# Designing a minibinder against the ribonuclease P protein

The target was the protein component of ribonuclease P from Bacteroides sp., part of the enzyme that trims the 5′ ends of transfer RNA precursors. The site lay across its β-strands and the neighbouring helices and loops. All structures and binding outcomes described here came from a structure prediction model, and none was measured in the laboratory.

Target sequence: MSTKQTLSKDERLKSSLGIEDLLKNGHTESGFPLKIFWSYSGDSRQKSPVRVAVLVPRRKFKRAVDRNLMKRRIREAYRLNKNLIYEPLAERNLNISLIILFLSDEFISFERLESGMQVLLLRLVKKLS

Starting binder, 90 residues: MSKEEIAKKIQLELMKKYSGESDADEIYDAVVKLLEEMGLDEDYRPEVFEFPLDDEGKRVYIIYLISPDGNDISIVIPPKEEVEEILANQ

The predicted pose of the binder on its target:
């Protein structure tokens, strides 16, 4: 359970300064309902190719159960498709930090999230050096 | 006023107000008021995200100012434990 499709502790962003730097200076890709920010990681201790954070806005999803549902759907879409970027990153010996913003005022089905996720992750790969 | 100046001004004002008692709705309302005072309320639409850093309640707030021309601004409000140190270095 914890090894294939879950996000491990090493896959999570944990630093406010790291988040600020990424949002300010990172590369971006947009595709409703998602926007992503990413940058190369300088942390030699990073064991996973990607450290990721998923953000759902509080104002539009005031109930915690609704925010958690959307976060789980977005994380699931990411986890099922993360090998689209894990394999190219590993081949090039690159590590990144990644933020995924959810920008819809409404629930989005898993199928639409997965399609959007796949497109954005493939665009990320095209921008790898 | 540059994007960097806007972001820094909003960050500083919110860190002064945030120290210990705010939630995401209070932060959103404060951002709306700051944008109005700065004459930027027609230029940016705010969204506020809450992001936990650990299982013990440490969190950041992210303010994302959406612009129609794509020149969006992001602002991070650090955890309250870090605010005093950050303000002391300003």

Each step made one or more replacements in the best design so far and was judged against that design.

## The first strand

Step 1 combined E47P, V48L, F49I and F51L, and the model rated the variant far less likely to bind. The binder's Phe49 had rested against target Leu55, Val56, Pro57, Leu101 and Leu103, and its Phe51 against target Ile19, Ala53 and Leu55. After the replacements, the model could not place the binder reliably. Smaller side chains may have underfilled this hydrophobic surface, and proline may have disturbed the strand, but the effects could not be separated.

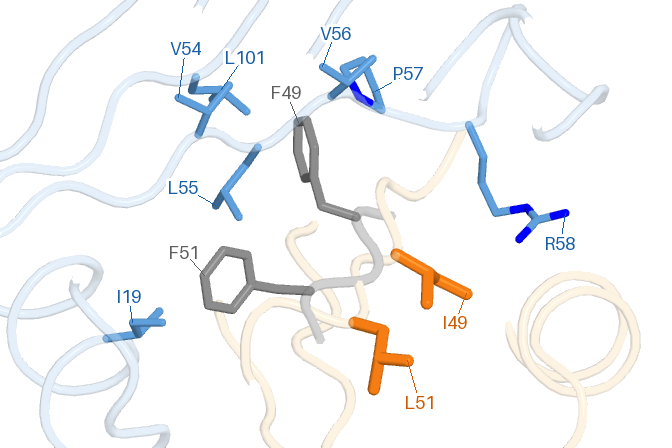
F49I and F51L near target Ile19, Leu55, Pro57 and Leu101, with old side chains in gray, new ones in orange and target residues in blue. The close-ups each come from a single predicted structure, whose polar contacts are dashed; the text goes by what most predictions agree on, which may be fewer bonds.

In step 2, E47W made binding more likely, by the model. The binder's Glu47 had been close to target Asp105, pairing two negative charges. Tryptophan instead lay against target Pro57, Leu103 and Ser104. It probably both relieved repulsion and covered nonpolar surface with its broad ring. This variant became the best design so far.

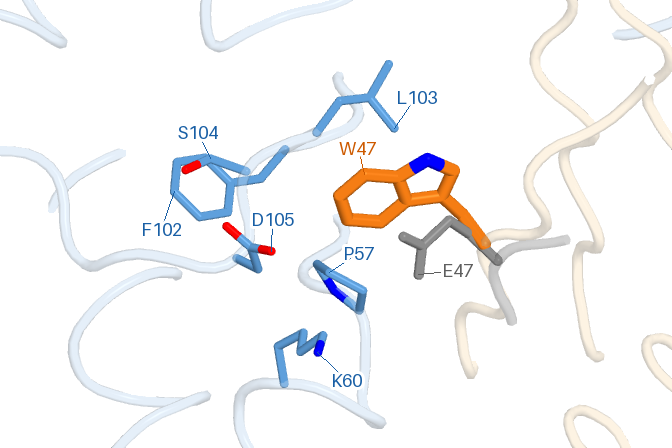
E47W with target Pro57, Leu103, Ser104 and Asp105.

Step 3 tried F49K, which left the design far less likely to bind in the prediction. Phenylalanine had occupied the patch around target Leu55 and Leu101, whereas the lysine variant had no dependable docked position. Burying a charge among those nonpolar groups was probably too costly, and Phe49 stayed.

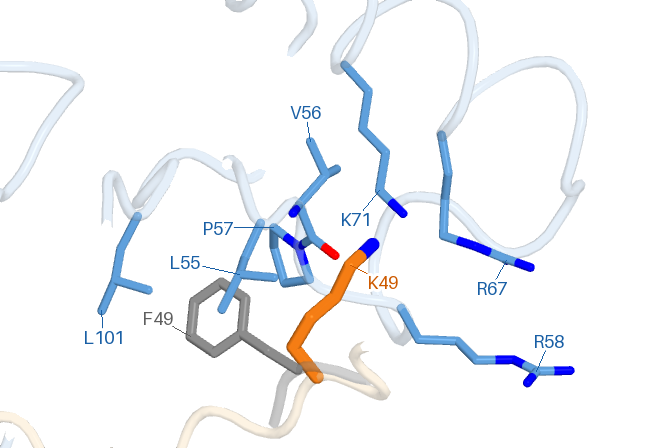
F49K laid onto the earlier design's pose, beside target Leu55, Val56, Pro57 and Leu101.

## Across the binder's sheet

Step 4 brought together W47D, F49Y, F51V and Y64V. The predicted chance of binding fell sharply. On the binder, Asp47 formed a salt bridge with target Arg59 but gave up the tryptophan's packing, while Tyr49 kept most of the phenylalanine's contacts. Val51 reached only target Leu55. Tyr64 had hydrogen-bonded to target Lys35 and covered Phe37, Leu101 and Leu103, but valine merely grazed Leu101. The new ion pair apparently could not offset so much lost packing, and the set was discarded.

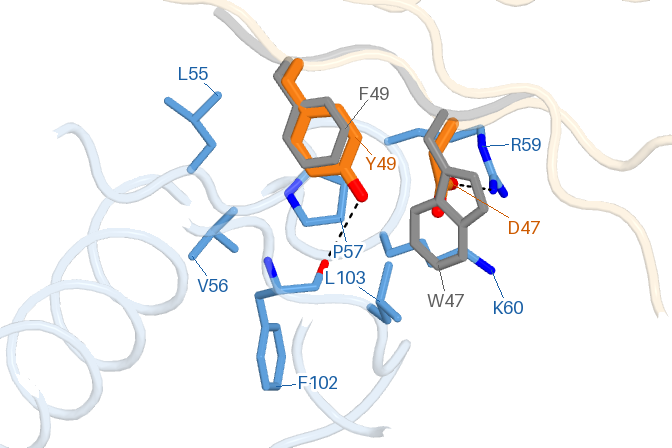
F49Y and W47D with target Leu55, Pro57, Arg59 and Leu103.

With S74W in step 5, the design was again judged far less likely to bind. The binder's Ser74 had hydrogen-bonded to the backbone of target Leu23. Tryptophan lost that bond while touching target Leu23, Phe37 and Leu101, and the binder's Tyr64 lost its packing against Lys35 and Phe37. The large ring seemed to crowd a neighbour out of useful contacts, so serine was retained.

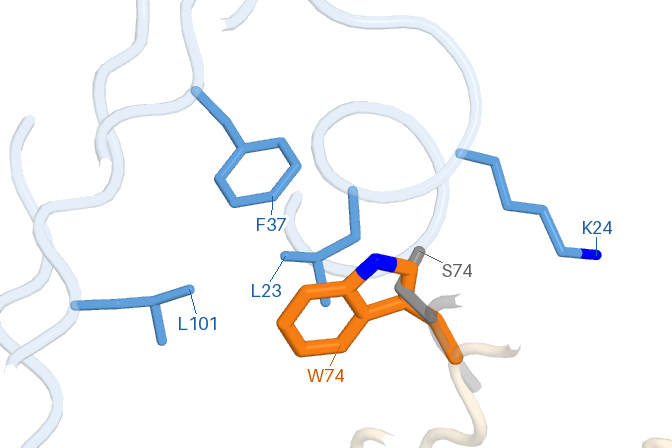
S74W among target Leu23, Phe37 and Leu101.

Step 6 paired Q11Y with E50D, and the model found binding less likely. The binder's Gln11 had only brushed target Glu20 in the best design so far, and tyrosine found no consistent partner. Asp50 preserved the salt bridge that Glu50 had made to target Arg58. The binder's Ser74 lost its hydrogen bond to target Leu23, but these small differences did not clearly explain the result. Neither replacement was kept.

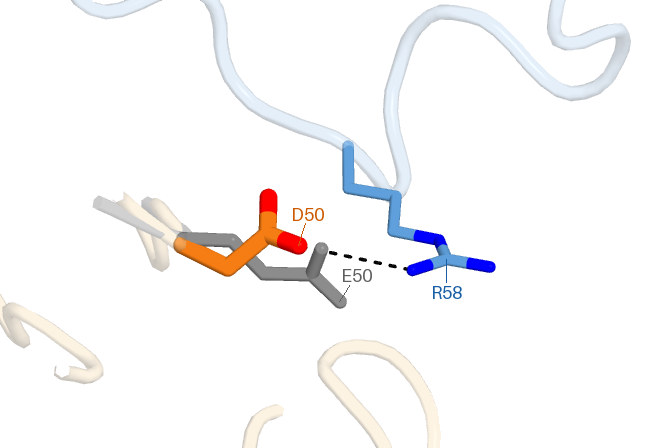
E50D beside target Arg58.

Y64R, in step 7, also lowered the modelled likelihood of binding and was dropped. Tyrosine had offered a hydrogen bond to target Lys35 and a ring to the hydrophobic residues beside it. Arginine lost both interactions and brought a positive charge near that lysine. The binder's Asp55 gained a salt bridge to target Arg12, but repulsion and lost packing probably outweighed it.

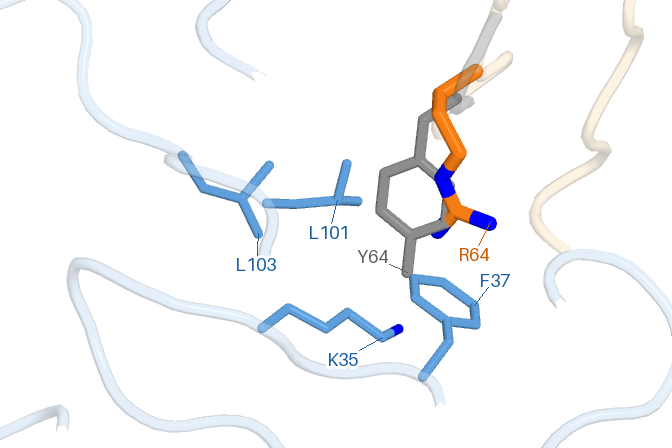
Y64R with target Lys35, Phe37, Leu101 and Leu103.

## Facing the target's helix at Ile19 and Glu20

Step 8 introduced E4F, Y28L, V76I and E82Q, giving a variant that the model considered far less likely to bind. Binder position 4 stayed clear of the target, and Leu28 lay against target Arg59 as tyrosine had. Ile76 added target Ile19 to the valine's contact with Glu20. Gln82 lost the glutamate's hydrogen bond to target Ser16, and a salt bridge from binder Arg45 to target Asp105 disappeared. These shifts offered no clear single cause for so large a decline, and the set was abandoned.

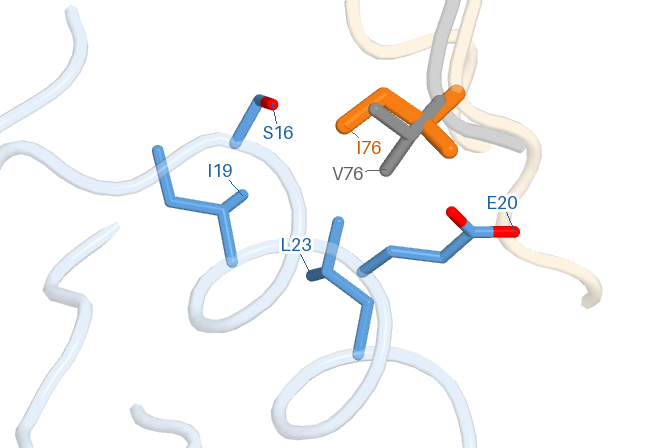
V76I near target Ser16, Ile19, Glu20 and Leu23.

After E82N in step 9, predicted binding was about as likely as before. The shorter asparagine scarcely reached target Ser16, while the binder's Asp25 gained a salt bridge to target Lys62. The hydrogen bond from Glu82 therefore looked dispensable, though the best design so far stayed unchanged.

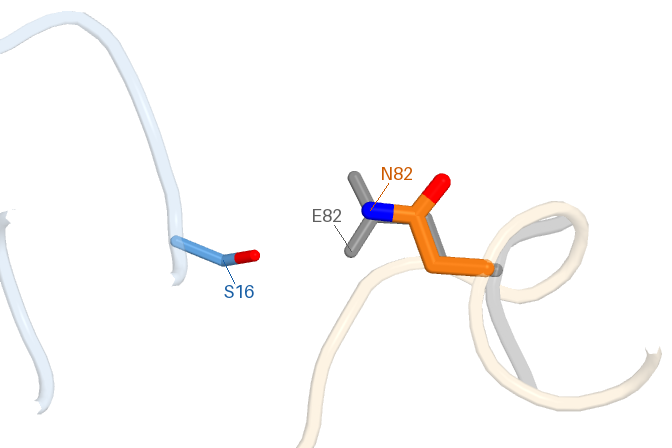
E82N beside target Ser16.

Step 10 combined F51M and V76Y, and the design became more likely to bind, by the model. The binder's Met51 touched the same target residues as phenylalanine had: Leu13, Ile19, Ala53 and Leu55. Its Tyr76 extended beyond the valine's contact with target Glu20 to cover Ile19 and Leu23. Flexible methionine may have suited the hydrophobic recess while tyrosine covered more of the helix, although this step could not apportion the gain. Both were carried forward.

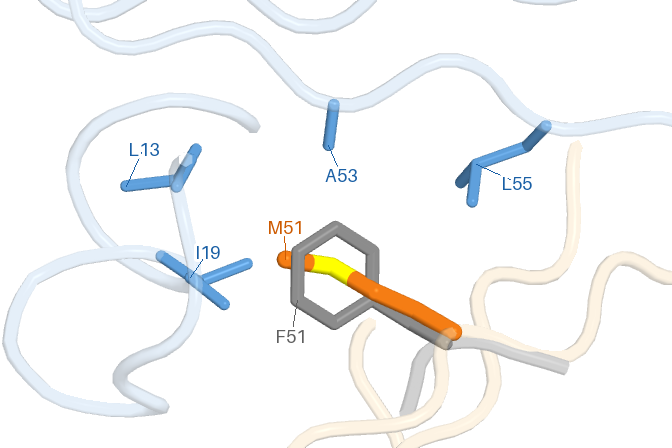
F51M with target Leu13, Ile19, Ala53 and Leu55.

Step 11 tried M51F with S74L. The model rated the pair less likely to bind, and it was set aside. The restored Phe51 no longer reached target Leu13. Leu74 kept serine's contacts with target Leu23 and Phe37 but lacked a hydroxyl to bond to the Leu23 backbone, and the binder's Tyr64 lost touch with Phe37. This echoed the crowding suspected with Trp74, though either replacement could have been responsible.

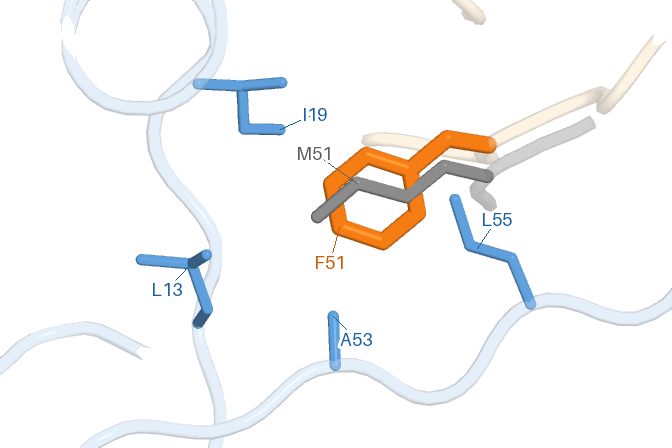
M51F among target Leu13, Ile19, Ala53 and Leu55.

## The central patch and its rim

A24P, E36K, F49Y and D54S came together in step 12 and raised the predicted likelihood of binding. The binder's Tyr49 kept most of the phenylalanine's packing, losing target Leu103 but adding a hydrogen bond to the backbone of target Phe102. Ser54 made a backbone-to-backbone hydrogen bond with target Lys14, where aspartate had made no lasting contact. Pro24 met target Arg58 as alanine had, and position 36 remained away from the target. The new hydrogen bonds were plausible contributors, but no replacement could be credited alone. All four entered the best design so far.

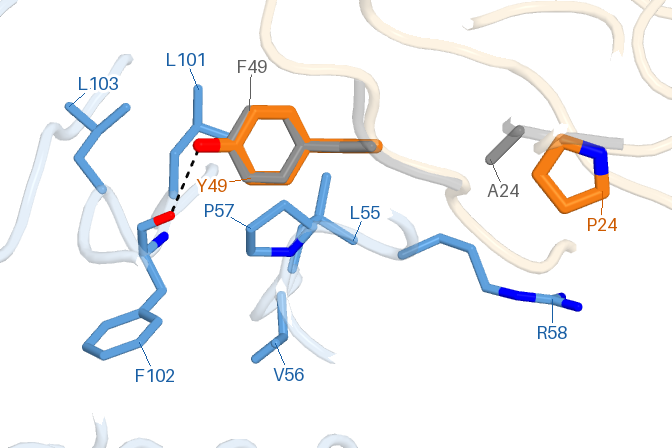
F49Y and A24P with target Leu55, Pro57, Arg58, Leu101 and Phe102.

In step 13, I62Q made the design far less likely to bind, according to the model. The binder's Ile62 had nestled against target Leu23 and Ile99. Glutamine retained only Leu23, and the binder's Met51 lost target Leu13 and Ala53. A polar amide probably fitted poorly in this hydrophobic cluster and unsettled its neighbours, so isoleucine stayed.

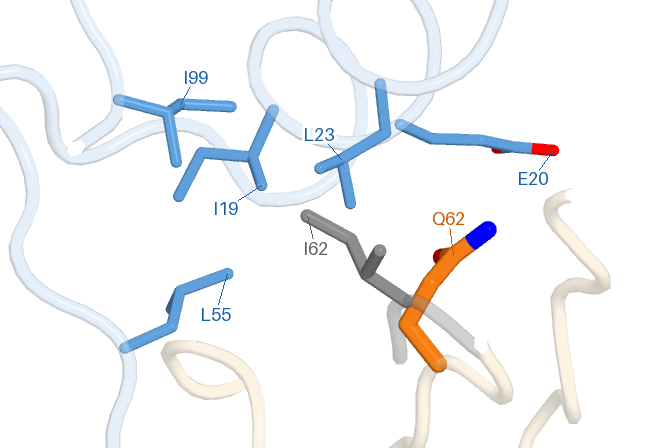
I62Q near target Ile19, Leu23, Leu55 and Ile99.

Step 14, D29Y, left the modelled chance of binding essentially unchanged. A salt bridge to target Arg59 became a hydrogen bond to the same residue, and the binder's Asp23 picked up a salt bridge to target Arg58. This charged rim seemed to accept alternative polar pairings. The replacement was not adopted.

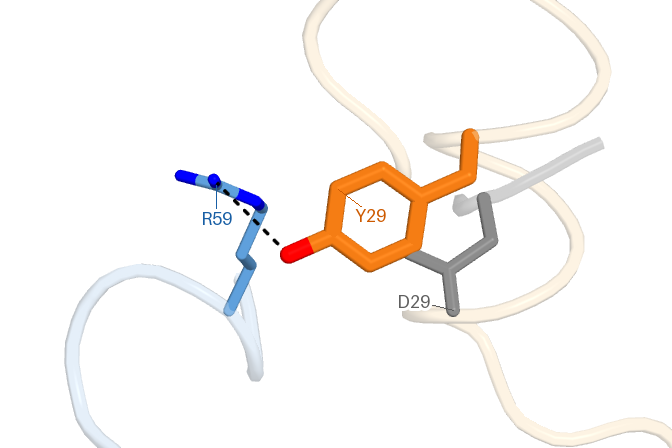
D29Y beside target Arg59.

## Packing from the first and third strands

Step 15 made the reversion Y76V, and the model judged binding less likely. Valine touched only target Glu20, giving up the tyrosine's reach to Ile19 and Leu23, and the binder's Ser54 lost its backbone bond to target Lys14. Made alone, this replacement showed that Tyr76 contributed in this design, probably by covering the helix's nonpolar face. Tyrosine was kept.

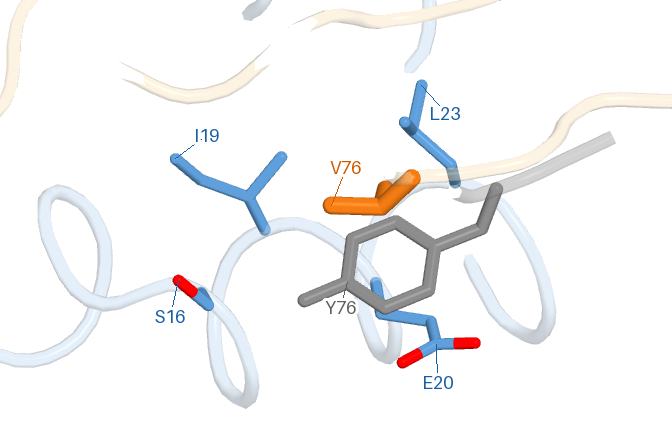
Y76V with target Ile19, Glu20 and Leu23.

Y49M in step 16 likewise produced a design less likely to bind in the model. Methionine still lay against target Leu55, Val56, Pro57 and Leu101 and reached Leu103, but it lost both packing and the hydrogen bond at Phe102. Hydrophobicity alone apparently did not match a flat ring with a hydroxyl, so Tyr49 remained.

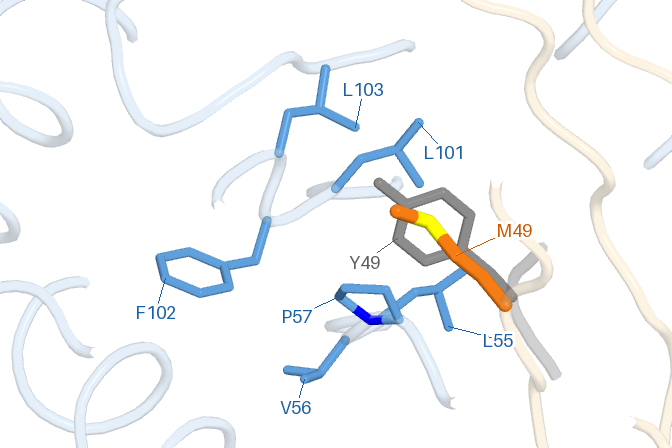
Y49M among target Leu55, Pro57, Leu101, Phe102 and Leu103.

Step 17 combined P24A, W47E, M51D and Y76V, and binding was predicted to be far less likely. The binder shifted on the target. Its Ala24 still met target Arg58, but Glu47 kept only Pro57 of the tryptophan's partners, and Val76 only Glu20. Asp51 hydrogen-bonded to target Ser16 in place of methionine's hydrophobic contacts. Losing several nonpolar anchors together probably explained the decline, and the variant was rejected.

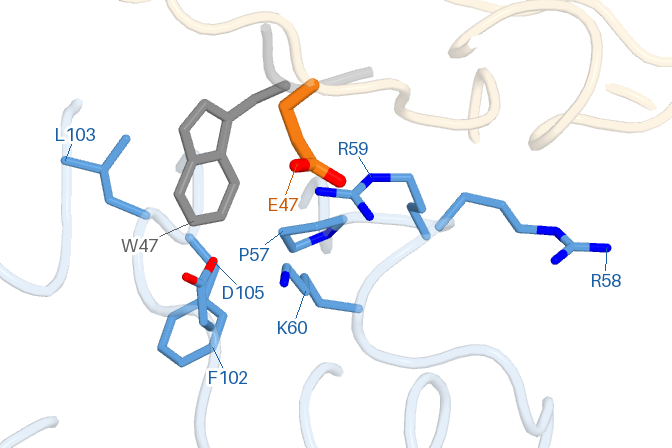
W47E with target Pro57, Lys60, Leu103 and Asp105.

## What the target wants from a binder

The best design overall came from step 12 and carried A24P, E36K, E47W, F49Y, F51M, D54S and V76Y. The model placed it confidently and rated it far more likely to bind than the starting design.

Final binder: MSKEEIAKKIQLELMKKYSGESDPDEIYDAVVKLLKEMGLDEDYRPWVYEMPLSDEGKRVYIIYLISPDGNDISIYIPPKEEVEEILANQ

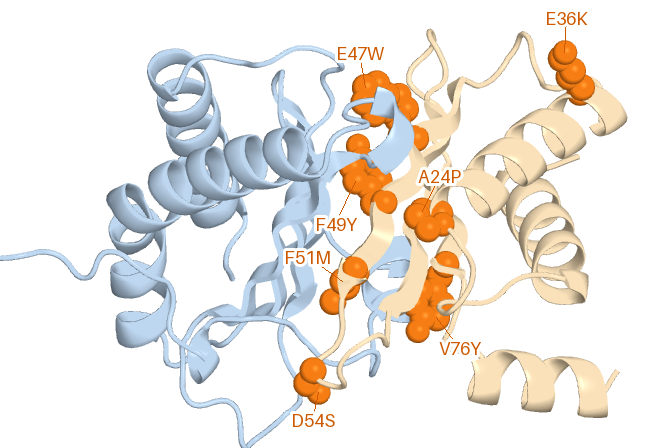
The final complex, with the target in pale blue, the binder in pale orange and side chains that differ from the start as orange spheres.

The predictions favored a broad hydrophobic face on the binder's strands. They preferred tryptophan at binder position 47, over target Pro57 and Leu103, and an aromatic ring at 49, where tyrosine could also bond to the target's Phe102 backbone. A sizeable nonpolar side chain, methionine in the best design, suited position 51, and isoleucine suited 62. Tyrosine at 64 served both target Lys35 and the nearby nonpolar surface, while tyrosine at 76 covered target Ile19 and Leu23. Small, polar serine fared best at 74. At the rim, binder positions 29 and 82 tolerated other polar side chains.

The predictions argued against charged or amide groups in the hydrophobic centre, like charges near target Asp105 or Lys35, shrinking the aromatic anchors, and bulk at binder position 74. New salt bridges at the edge did not rescue variants that had lost central packing.